Scientist: Which surface of the target does this antibody Fv cover? The target is a Streptomyces acyl carrier protein: MTVSSEVPATGVRESVKEAVAQVLEREGVDPAVDLFDQGVTSLAFIRIVAQLNEKYGVKLDVTELEDASIDSLAALVDAETGGKDRLTQKGAR

The starting design is: VH: QVQLVQSGAEVKKPGASVKVSCKASGYDFKKGAINWMRQAPGQGLEWMGWILPKFGLTTYADKFQGRVTFTLDTSISTAYMELSRLRSDDTAVYYCARQERGSGGLDYWGQGTLVTVSS VL: DVVMTQSPLSLPVTLGQPASISCRSSQSFLHSNGNTYFHWYLQKPGQSPQLLIYLVSNPFSGVPDRFSGSGSGTDFTLKISRVEAEDVGVYYCMQKDFLTNTFGQGTKLEIK

Backbone model:
């Protein structure tokens, strides 16, 4: 059987984790816990959102979030991109 | 029923600050941003920014950056707008309004607070 | 840098006649979810603004069916099929971008 059928490319959740780690200059952020409960400032949060907006070519509306976790941000990115692979959209326009 | 009730009219001298309150009722205060607008006499609506009560996250229109501050007291479901270093052209009616989740529309507005800046 | 331009700025109308207000955005804001976050507000004399139409074409609760909104891209229109005395006031378009909102200049509707 094919080995590649379940192998994911870099996922949206992993990209959000990377953006968070880069802005905070630390690792070990719990993806299910609200970032503001993990010491993230409003400025840092806006910087994370700005990086995601640029990477995915979207305009994330953070006022629609239930919580500010990595998992929730990833879900918002998925909703704004329709779940499409961001890499196929990066070079097209 | 959703209701936003603002503090009363204020008269201030140039260089002072003003703090306007906006008490919300009839909905979960943490759901949806509170937007602030102003309207100078005879002029149109001008958006000043919003605060999201759930996170305390704020955004300010560029024109007001550095002079305006939005704060909250979630225990009494109240948002505040403070405008500093007042000038005569800050004379306006100031409004708060709830942003509805989903639509993004400003569906309920406070009654407005007249702030007059004069020497 | 979104600019919302309304036309006309002053709209005198005879009672019972139709009215049309245009709003043009400097940028198009069609989201991937299919929504355009564009709204109309009415401010009656001496009152706070009230939401009239949301997401281009949806009347808010309690808005009479003589009000309709349409448009796409950068061009949007509010129509009143038959103007009544209670329709007097200033109409504002507004567009929501990412973190910001932008109002048009307003259109003052009055009975001539």
């Amino acid at each position: 059987m094919t080995v590649s059928s379940e192998v994911p490319a870099t996922g949206v959740r992993e990209s959000v984790k990377e953006a968070v780690a880069q802005v905070l200059e630390r690792e070990g952020v719990d993806p299910a816990v609200d970032l503001f409960d993990q010491g993230v400032t409003s400025l840092a949060f806006i910087r994370i959102v700005a990086q995601l907006n640029e990477k995915y070519g979207v305009k994330l509306d953070v006022t629609e979030l239930e919580d500010a976790s990595i998992d929730s941000l990833a879900a918002l990115v998925d909703a704004e991109t329709g779940g499409k692979d961001r890499l196929t959209q990066k070079g097209a326009r | 029923q959703v209701q936003l009730v603002q503090s009363g009219a204020e008269v201030k001298k140039p260089g002072a600050s003003v703090k306007v309150s906006c008490k919300a009722s009839g909905y979960d205060f943490k759901k949806g941003a509170i937007n602030w607008m102003r309207q100078a006499p005879g002029q149109g609506l001008e958006w000043m920014g919003w605060i999201l009560p759930k996170f305390g996250l704020t955004t300010y229109a560029d024109k007001f950056q550095g002079r305006v501050t939005f704060t909250l007291d979630t225990s009494i479901s109240t948002a505040y707008m403070e405008l500093s270093r007042l000038r005569s052209d800050d004379t306006a009616v100031y409004y708060c309004a709830r942003q509805e989740r989903g639509s993004g529309g400003l569906d309920y507005w406070g009654q407005g607070t007249l702030v007059t800046v004069s020497s | 840098d979104v600019v919302m331009t309304q036309s006309p700025l002053s709209l005198p109308v005879t009672l019972g006649q139709p009215a049309s207000i245009s709003c043009r955005s400097s940028q198009s804001f069609l989201h991937s979810n299919g929504n355009t976050y564009f709204h109309w507000y009415l401010q009656k004399p001496g009152q706070s603004p009230q939401l009239l139409i949301y997401l281009v074409s949806n009347p808010f609760s309690g808005v009479p069916d003589r009000f309709s909104g349409s448009g796409s891209g950068t061009d949007f229109t509010l129509k009143i099929s038959r103007v009544e005395a209670e329709d007097v006031g200033v109409y504002y378009c507004m567009q929501k971008d990412f973190l910001t909102n932008t109002f048009g200049q307003g259109t003052k509707l009055e009975i001539k």

Colleague: It covers a helical face and the adjoining loops, where the nonpolar Phe36, Phe45, Ile46 and Val49 lie beside a polar stretch bearing Lys59, Asp61, Thr63, Glu64 and Glu66. Target residues carry no prefix, while H: and L: mark the binder's heavy and light chains, each numbered sequentially. All structures here are predicted, and every verdict on binding is computed from their interfaces rather than measured.

Scientist: The first candidate changes H:Gly102 to Asn in CDR-H3, where the glycine backbone hydrogen-bonds to Glu64. What happens?

Colleague: It is predicted to bind worse, so the start remains the running best. The asparagine finds no steady partner, and H:Arg101 loses its bond to the Glu64 backbone, although L:Phe29 gains contact with Lys59. Glycine may permit a loop shape that asparagine disturbs.

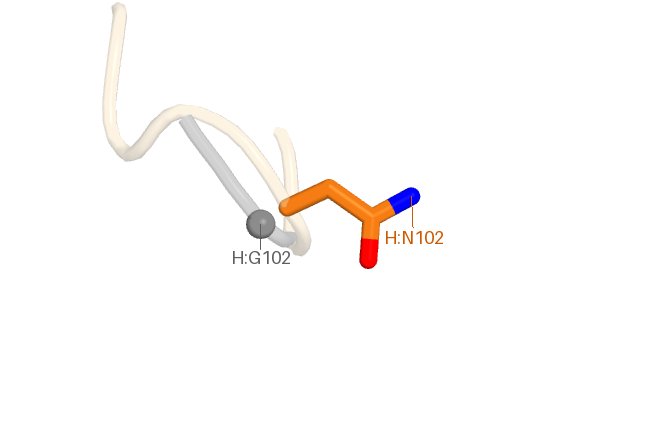
H:Gly102 to Asn, with the old binder overlaid on the new pose, the old side chain gray and the new orange; target residues, blue elsewhere, are too distant to appear. Throughout, dashed lines are the polar contacts of just the one model drawn; some don't hold up in repeat predictions, and the text doesn't count them.

Scientist: In CDR-H2, H:Leu57 rests against Ser42, Phe45 and Ile46. What about H:Leu57 to Asn?

Colleague: Predicted affinity is lower, and leucine stays. The complex cannot be modelled reliably, so the new contacts are unknown. A polar amide probably suits this largely nonpolar patch poorly.

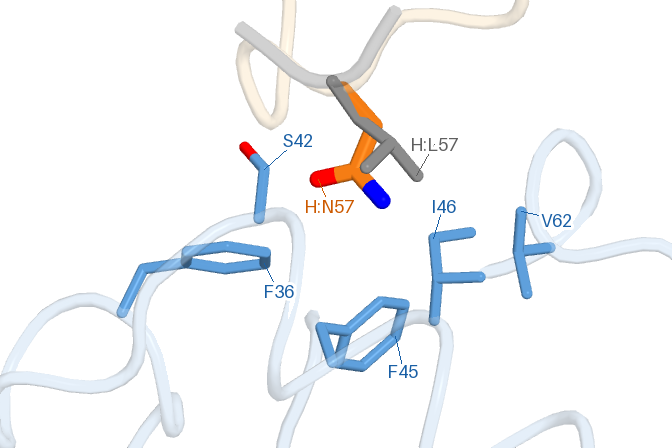
H:Leu57 to Asn, overlaid on the earlier design's pose, with target Phe36, Ser42, Phe45, Ile46 and Val62.

Scientist: And H:Trp50 to Asp, replacing a ring that lies against Thr63?

Colleague: That candidate ranks far worse and is dropped. No dependable binding arrangement emerges. My inference is that losing the large ring removes support at the interface, while a negative charge is unwelcome near the target's acidic stretch.

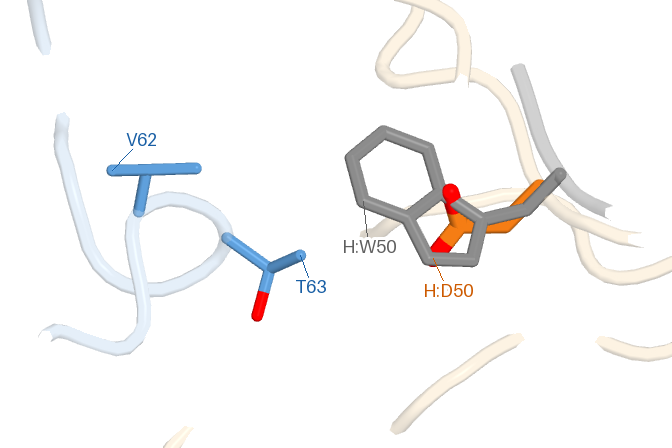
H:Trp50 to Asp, with target Val62 and Thr63.

Scientist: H:Gly104 in CDR-H3 has no consistent contact with the target. How does H:Gly104 to His fare?

Colleague: It is predicted to bind better and becomes the running best. Histidine sits against Asp61 and hydrogen-bonds to it and Glu64. Elsewhere, H:Thr58 gains hydrogen bonds to Ser42, while L:Lys96 loses its salt bridge with Asp61. Placing a hydrogen-bond donor within reach of the carboxylates likely helps outweigh that loss.

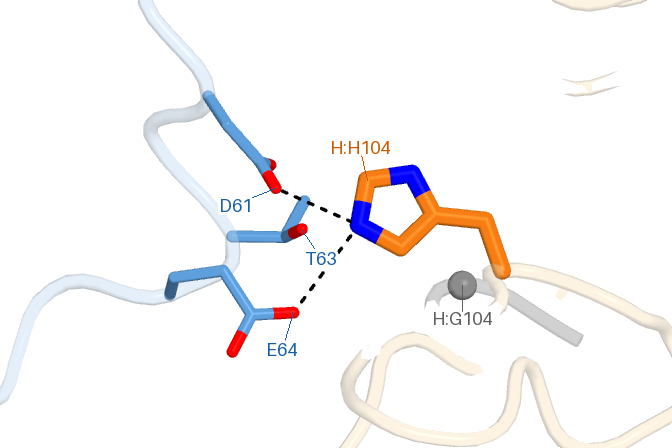
H:Gly104 to His, with target Asp61, Thr63 and Glu64.

Scientist: In that design, L:Phe98 of CDR-L3 leans on Val49. What does L:Phe98 to Trp do?

Colleague: Predicted affinity is higher, and the mutation is carried forward. Tryptophan touches Val49, Ala50, Asn53 and Lys59, and hydrogen-bonds to the Leu60 backbone. The larger ring probably fills the space between helix and loop more fully, and its NH offers a donor that phenylalanine lacks.

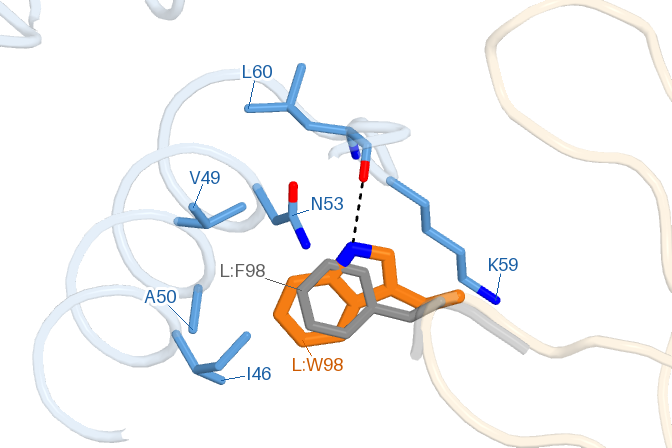
L:Phe98 to Trp, with target Ile46, Val49, Ala50, Asn53, Lys59 and Leu60.

Scientist: H:Phe55 in CDR-H2 contacts Phe36, Leu65, Asp67 and Ala68. Suppose we take H:Phe55 to Leu?

Colleague: This candidate is predicted to bind more tightly and takes over as the running best. Leucine retains only Leu65 and Asp67. Also gone are the H:Trp50 contact and H:Gln99 hydrogen bond with Thr63, and the bond from H:Arg101 to the Glu64 backbone. A smaller side chain might fit more easily, but the contacts don't explain the gain.

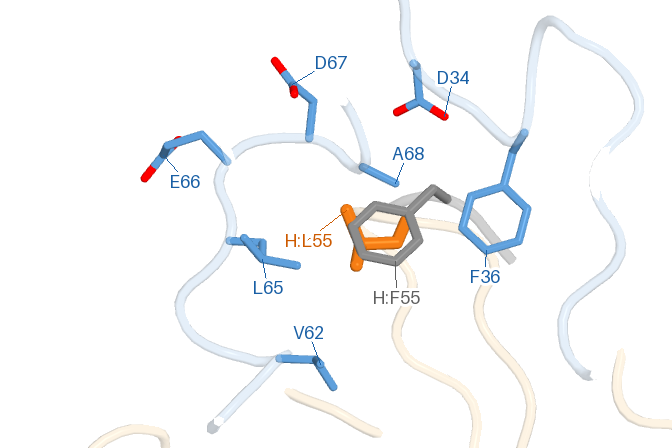
H:Phe55 to Leu, with target residues including Phe36, Leu65, Asp67 and Ala68.

Scientist: What about L:Ser32 to Glu in CDR-L1? The serine now only grazes Val58 and Glu80.

Colleague: It ranks about the same, so serine is retained. Glutamate lies against Val58 and hydrogen-bonds to the Lys59 backbone. Those gains may merely repay the cost of drawing a charged group out of water.

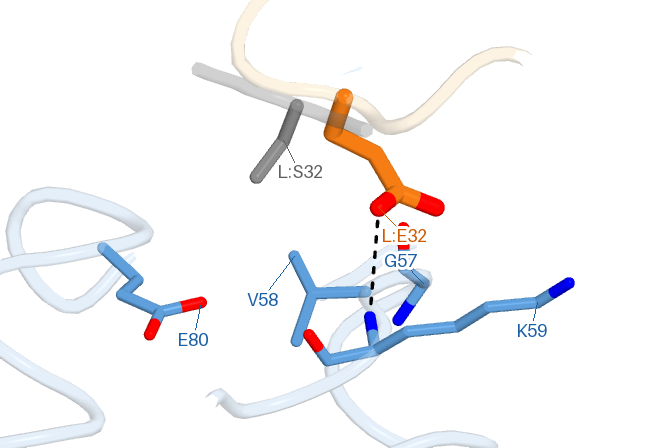
L:Ser32 to Glu, with target Gly57, Val58, Lys59 and Glu80.

Scientist: In the running best, H:Arg101 forms a salt bridge with Glu64. What follows from H:Arg101 to Phe?

Colleague: Predicted affinity is essentially unchanged, and arginine stays. Phenylalanine only brushes Thr63 and Glu64. The salt bridge seems to contribute little overall, perhaps because water competes for both charges.

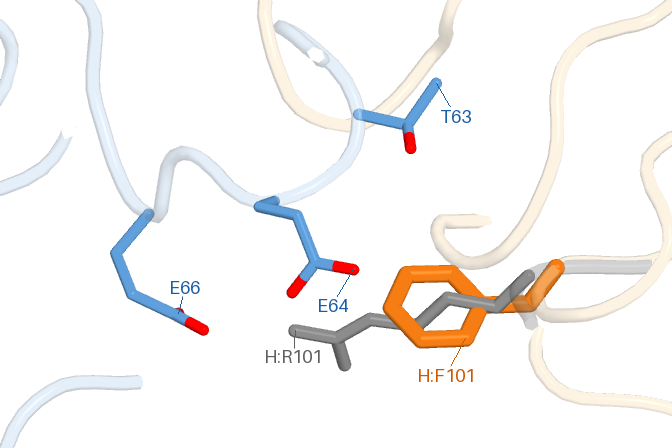
H:Arg101 to Phe, with target Thr63, Glu64 and Glu66.

Scientist: And H:Leu55 to Ile, where leucine touches Leu65 and Asp67?

Colleague: The two are predicted to bind about equally well, so leucine remains. Isoleucine keeps those contacts and also reaches Phe36. Since phenylalanine reaches it too, touching Phe36 from here appears to matter less than having a medium-sized aliphatic side chain.

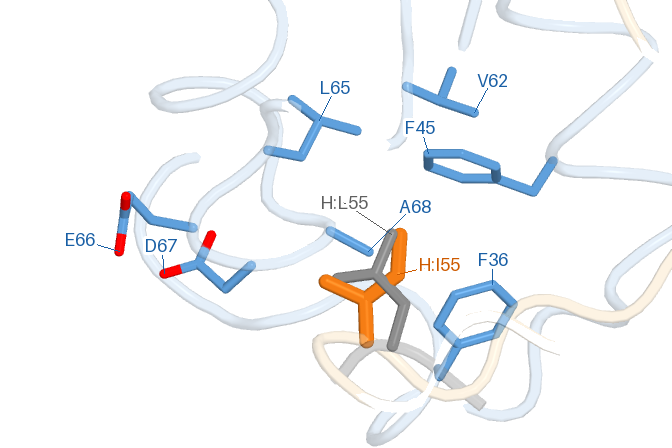
H:Leu55 to Ile, with target residues including Phe36, Leu65 and Asp67.

Scientist: H:Leu57 now nestles among Phe36, Ser42, Phe45, Ile46 and Val62. How does H:Leu57 to Val compare?

Colleague: It is predicted to bind much more weakly and is set aside. Valine keeps Phe36, Phe45 and Ile46 but misses Ser42 and Val62. H:Thr58 loses a bond to Ser42, and L:Trp98 loses contact with Ile46. H:Trp50 and H:Gln99 regain Thr63 and H:Leu55 reaches Ala68, without compensating. Valine is probably too short for this pocket, so nonpolar character alone seems insufficient.

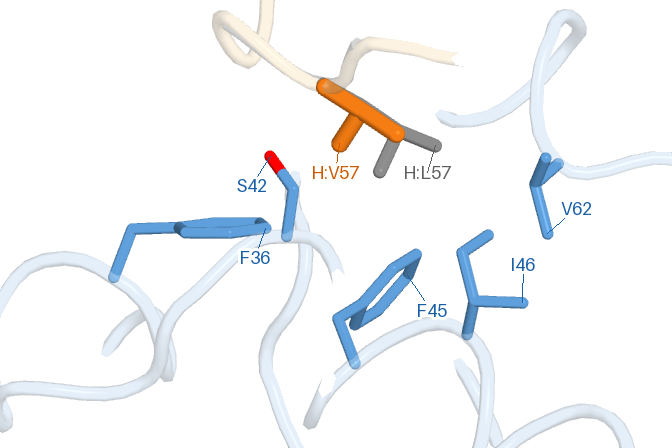
H:Leu57 to Val, with target Phe36, Ser42, Phe45, Ile46 and Val62.

Scientist: L:His31 in CDR-L1 hydrogen-bonds to the Lys59 backbone. What is the effect of L:His31 to Tyr?

Colleague: The candidate ranks roughly level with the running best, which keeps histidine. Tyrosine rests against Lys59 without the hydrogen bond, apparently trading one contact for another of similar worth.

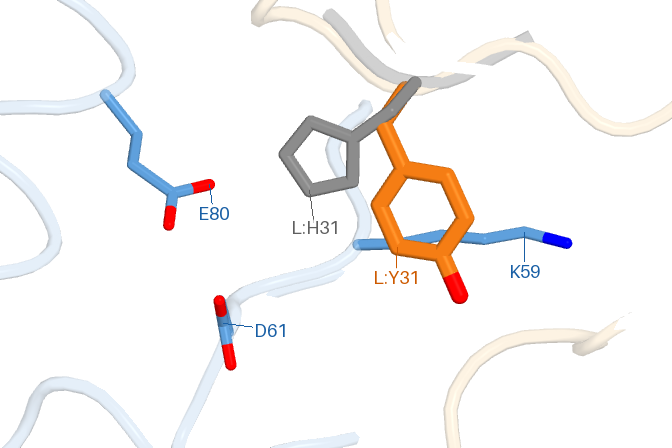
L:His31 to Tyr, with target Lys59, Asp61 and Glu80.

Scientist: Consider L:Trp98 to Val. The tryptophan currently spans Ile46, Val49, Ala50, Asn53 and Lys59, and bonds to the Leu60 backbone.

Colleague: Predicted affinity is far lower, so tryptophan stays. Valine touches only Lys59, and Ile46 loses H:Leu57 while picking up H:Thr59. A small branched side chain presumably cannot bridge helix and loop, and it has no donor for the backbone.

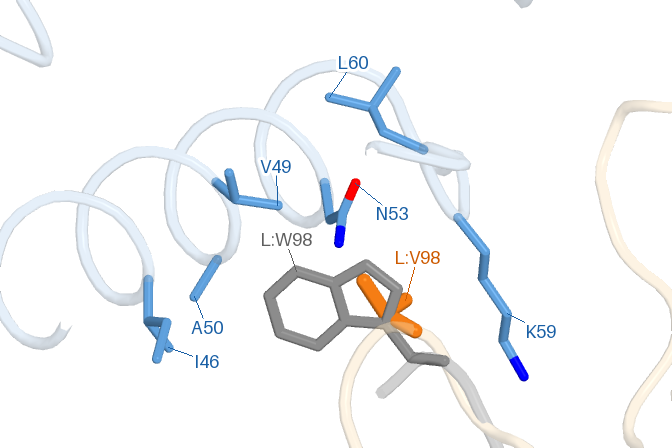
L:Trp98 to Val, with target Ile46, Val49, Ala50, Asn53, Lys59 and Leu60.

Scientist: How about L:Ser32 to Arg, at the serine that skims Val58 and Glu80?

Colleague: There is no appreciable change in predicted binding, and the mutation isn't kept. Arginine contacts Val58 and Thr81 and hydrogen-bonds to the Tyr56 backbone. Either charge thus adds contacts without benefit, suggesting a tolerant edge where pinning down a long side chain costs about what it earns.

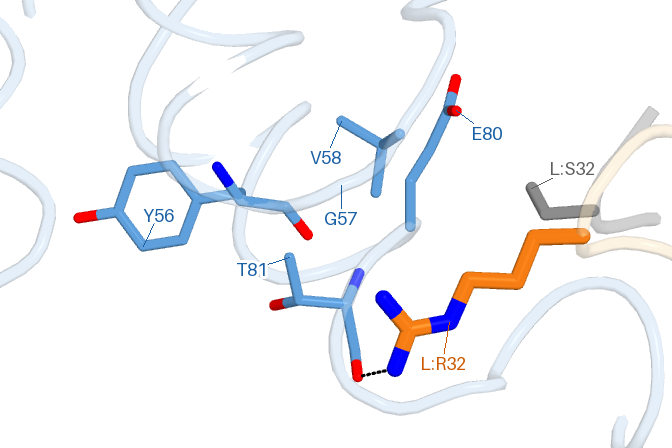
L:Ser32 to Arg, with target Tyr56, Gly57, Val58, Glu80 and Thr81.

Scientist: What if the mutation is L:Trp98 to Asn, replacing the ring that stretches from Ile46 to Lys59 and bonds to Leu60?

Colleague: That is predicted to bind far worse, leaving the running best as it is. Asparagine makes only glancing contact with Lys59 and Leu60. H:Lys54 gains a bond to the Leu65 backbone and H:Leu55 touches Ala68, but these don't rescue it. Although an amide can donate hydrogen bonds, it likely lacks the necessary reach and surface, as valine does.

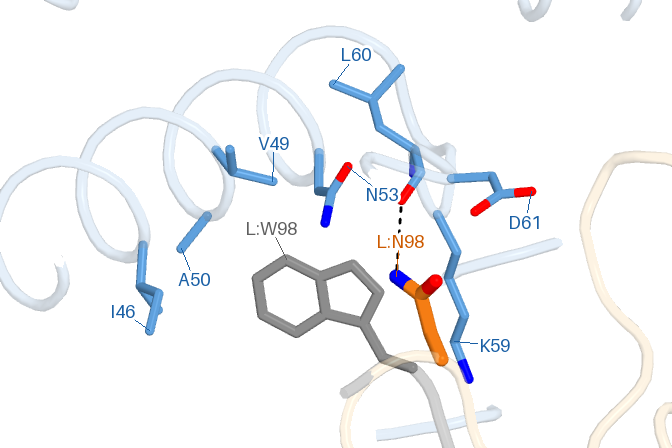
L:Trp98 to Asn, with target residues including Val49, Asn53, Lys59 and Leu60.

Scientist: And H:Leu57 to Tyr, in the pocket lined by Phe36, Ser42, Phe45, Ile46 and Val62?

Colleague: It ranks much worse, and leucine is kept. The modelled placement is too uncertain to assign contacts. Tyrosine may be too bulky and rigid, which, alongside valine and asparagine, suggests a pocket selective for both shape and nonpolar character.

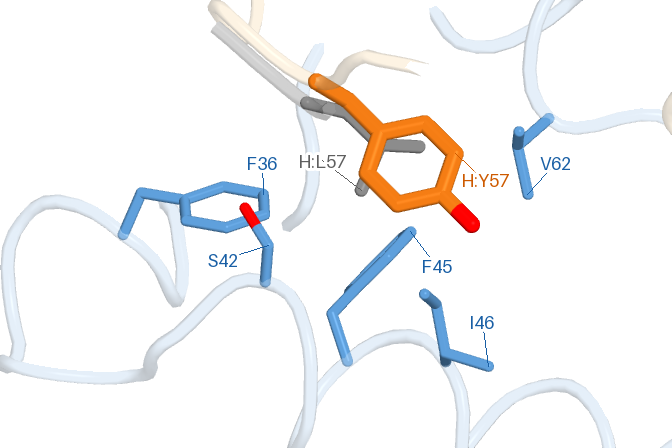
H:Leu57 to Tyr, with target Phe36, Ser42, Phe45, Ile46 and Val62.

Scientist: Which design is best overall?

Colleague: The one combining H:Gly104 to His, L:Phe98 to Trp and H:Phe55 to Leu. It is predicted to bind far better than the start, with a confidently modelled interface. Its sequence is: VH: QVQLVQSGAEVKKPGASVKVSCKASGYDFKKGAINWMRQAPGQGLEWMGWILPKLGLTTYADKFQGRVTFTLDTSISTAYMELSRLRSDDTAVYYCARQERGSHGLDYWGQGTLVTVSS VL: DVVMTQSPLSLPVTLGQPASISCRSSQSFLHSNGNTYFHWYLQKPGQSPQLLIYLVSNPFSGVPDRFSGSGSGTDFTLKISRVEAEDVGVYYCMQKDWLTNTFGQGTKLEIK

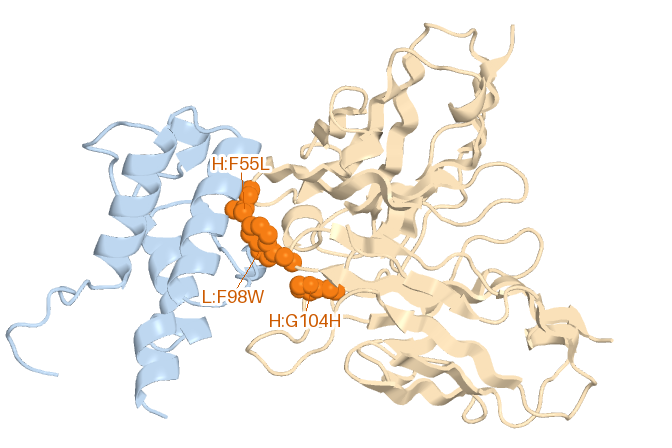
The whole final complex, with the target pale blue, the binder pale orange and side chains that differ from the start as orange spheres.

Scientist: So what does this target want from a binder?

Colleague: The predictions favor two well-fitted nonpolar anchors. H:Leu57 fills the pocket around Phe36, Phe45, Ile46 and Val62, while L:Trp98 covers the helix near Val49 and bonds to the Leu60 backbone. They also favor a hydrogen-bond donor facing Asp61, as H:His104 provides, and leucine or isoleucine at H:55 beside Leu65. Around these, H:Thr58 bonds to Ser42, H:Lys54 pairs with Glu66 and L:Asp97 with Lys59, though no candidate tests their individual worth.

The predictions argue against shortening, enlarging or adding polarity to H:Leu57, shrinking L:Trp98, putting aspartate in place of H:Trp50, and replacing H:Gly102 with asparagine. L:31, L:32 and H:101 tolerate the mutations tried but gain nothing. On this surface, predicted affinity seems to depend more on how the anchors fit than on extra contacts around the rim.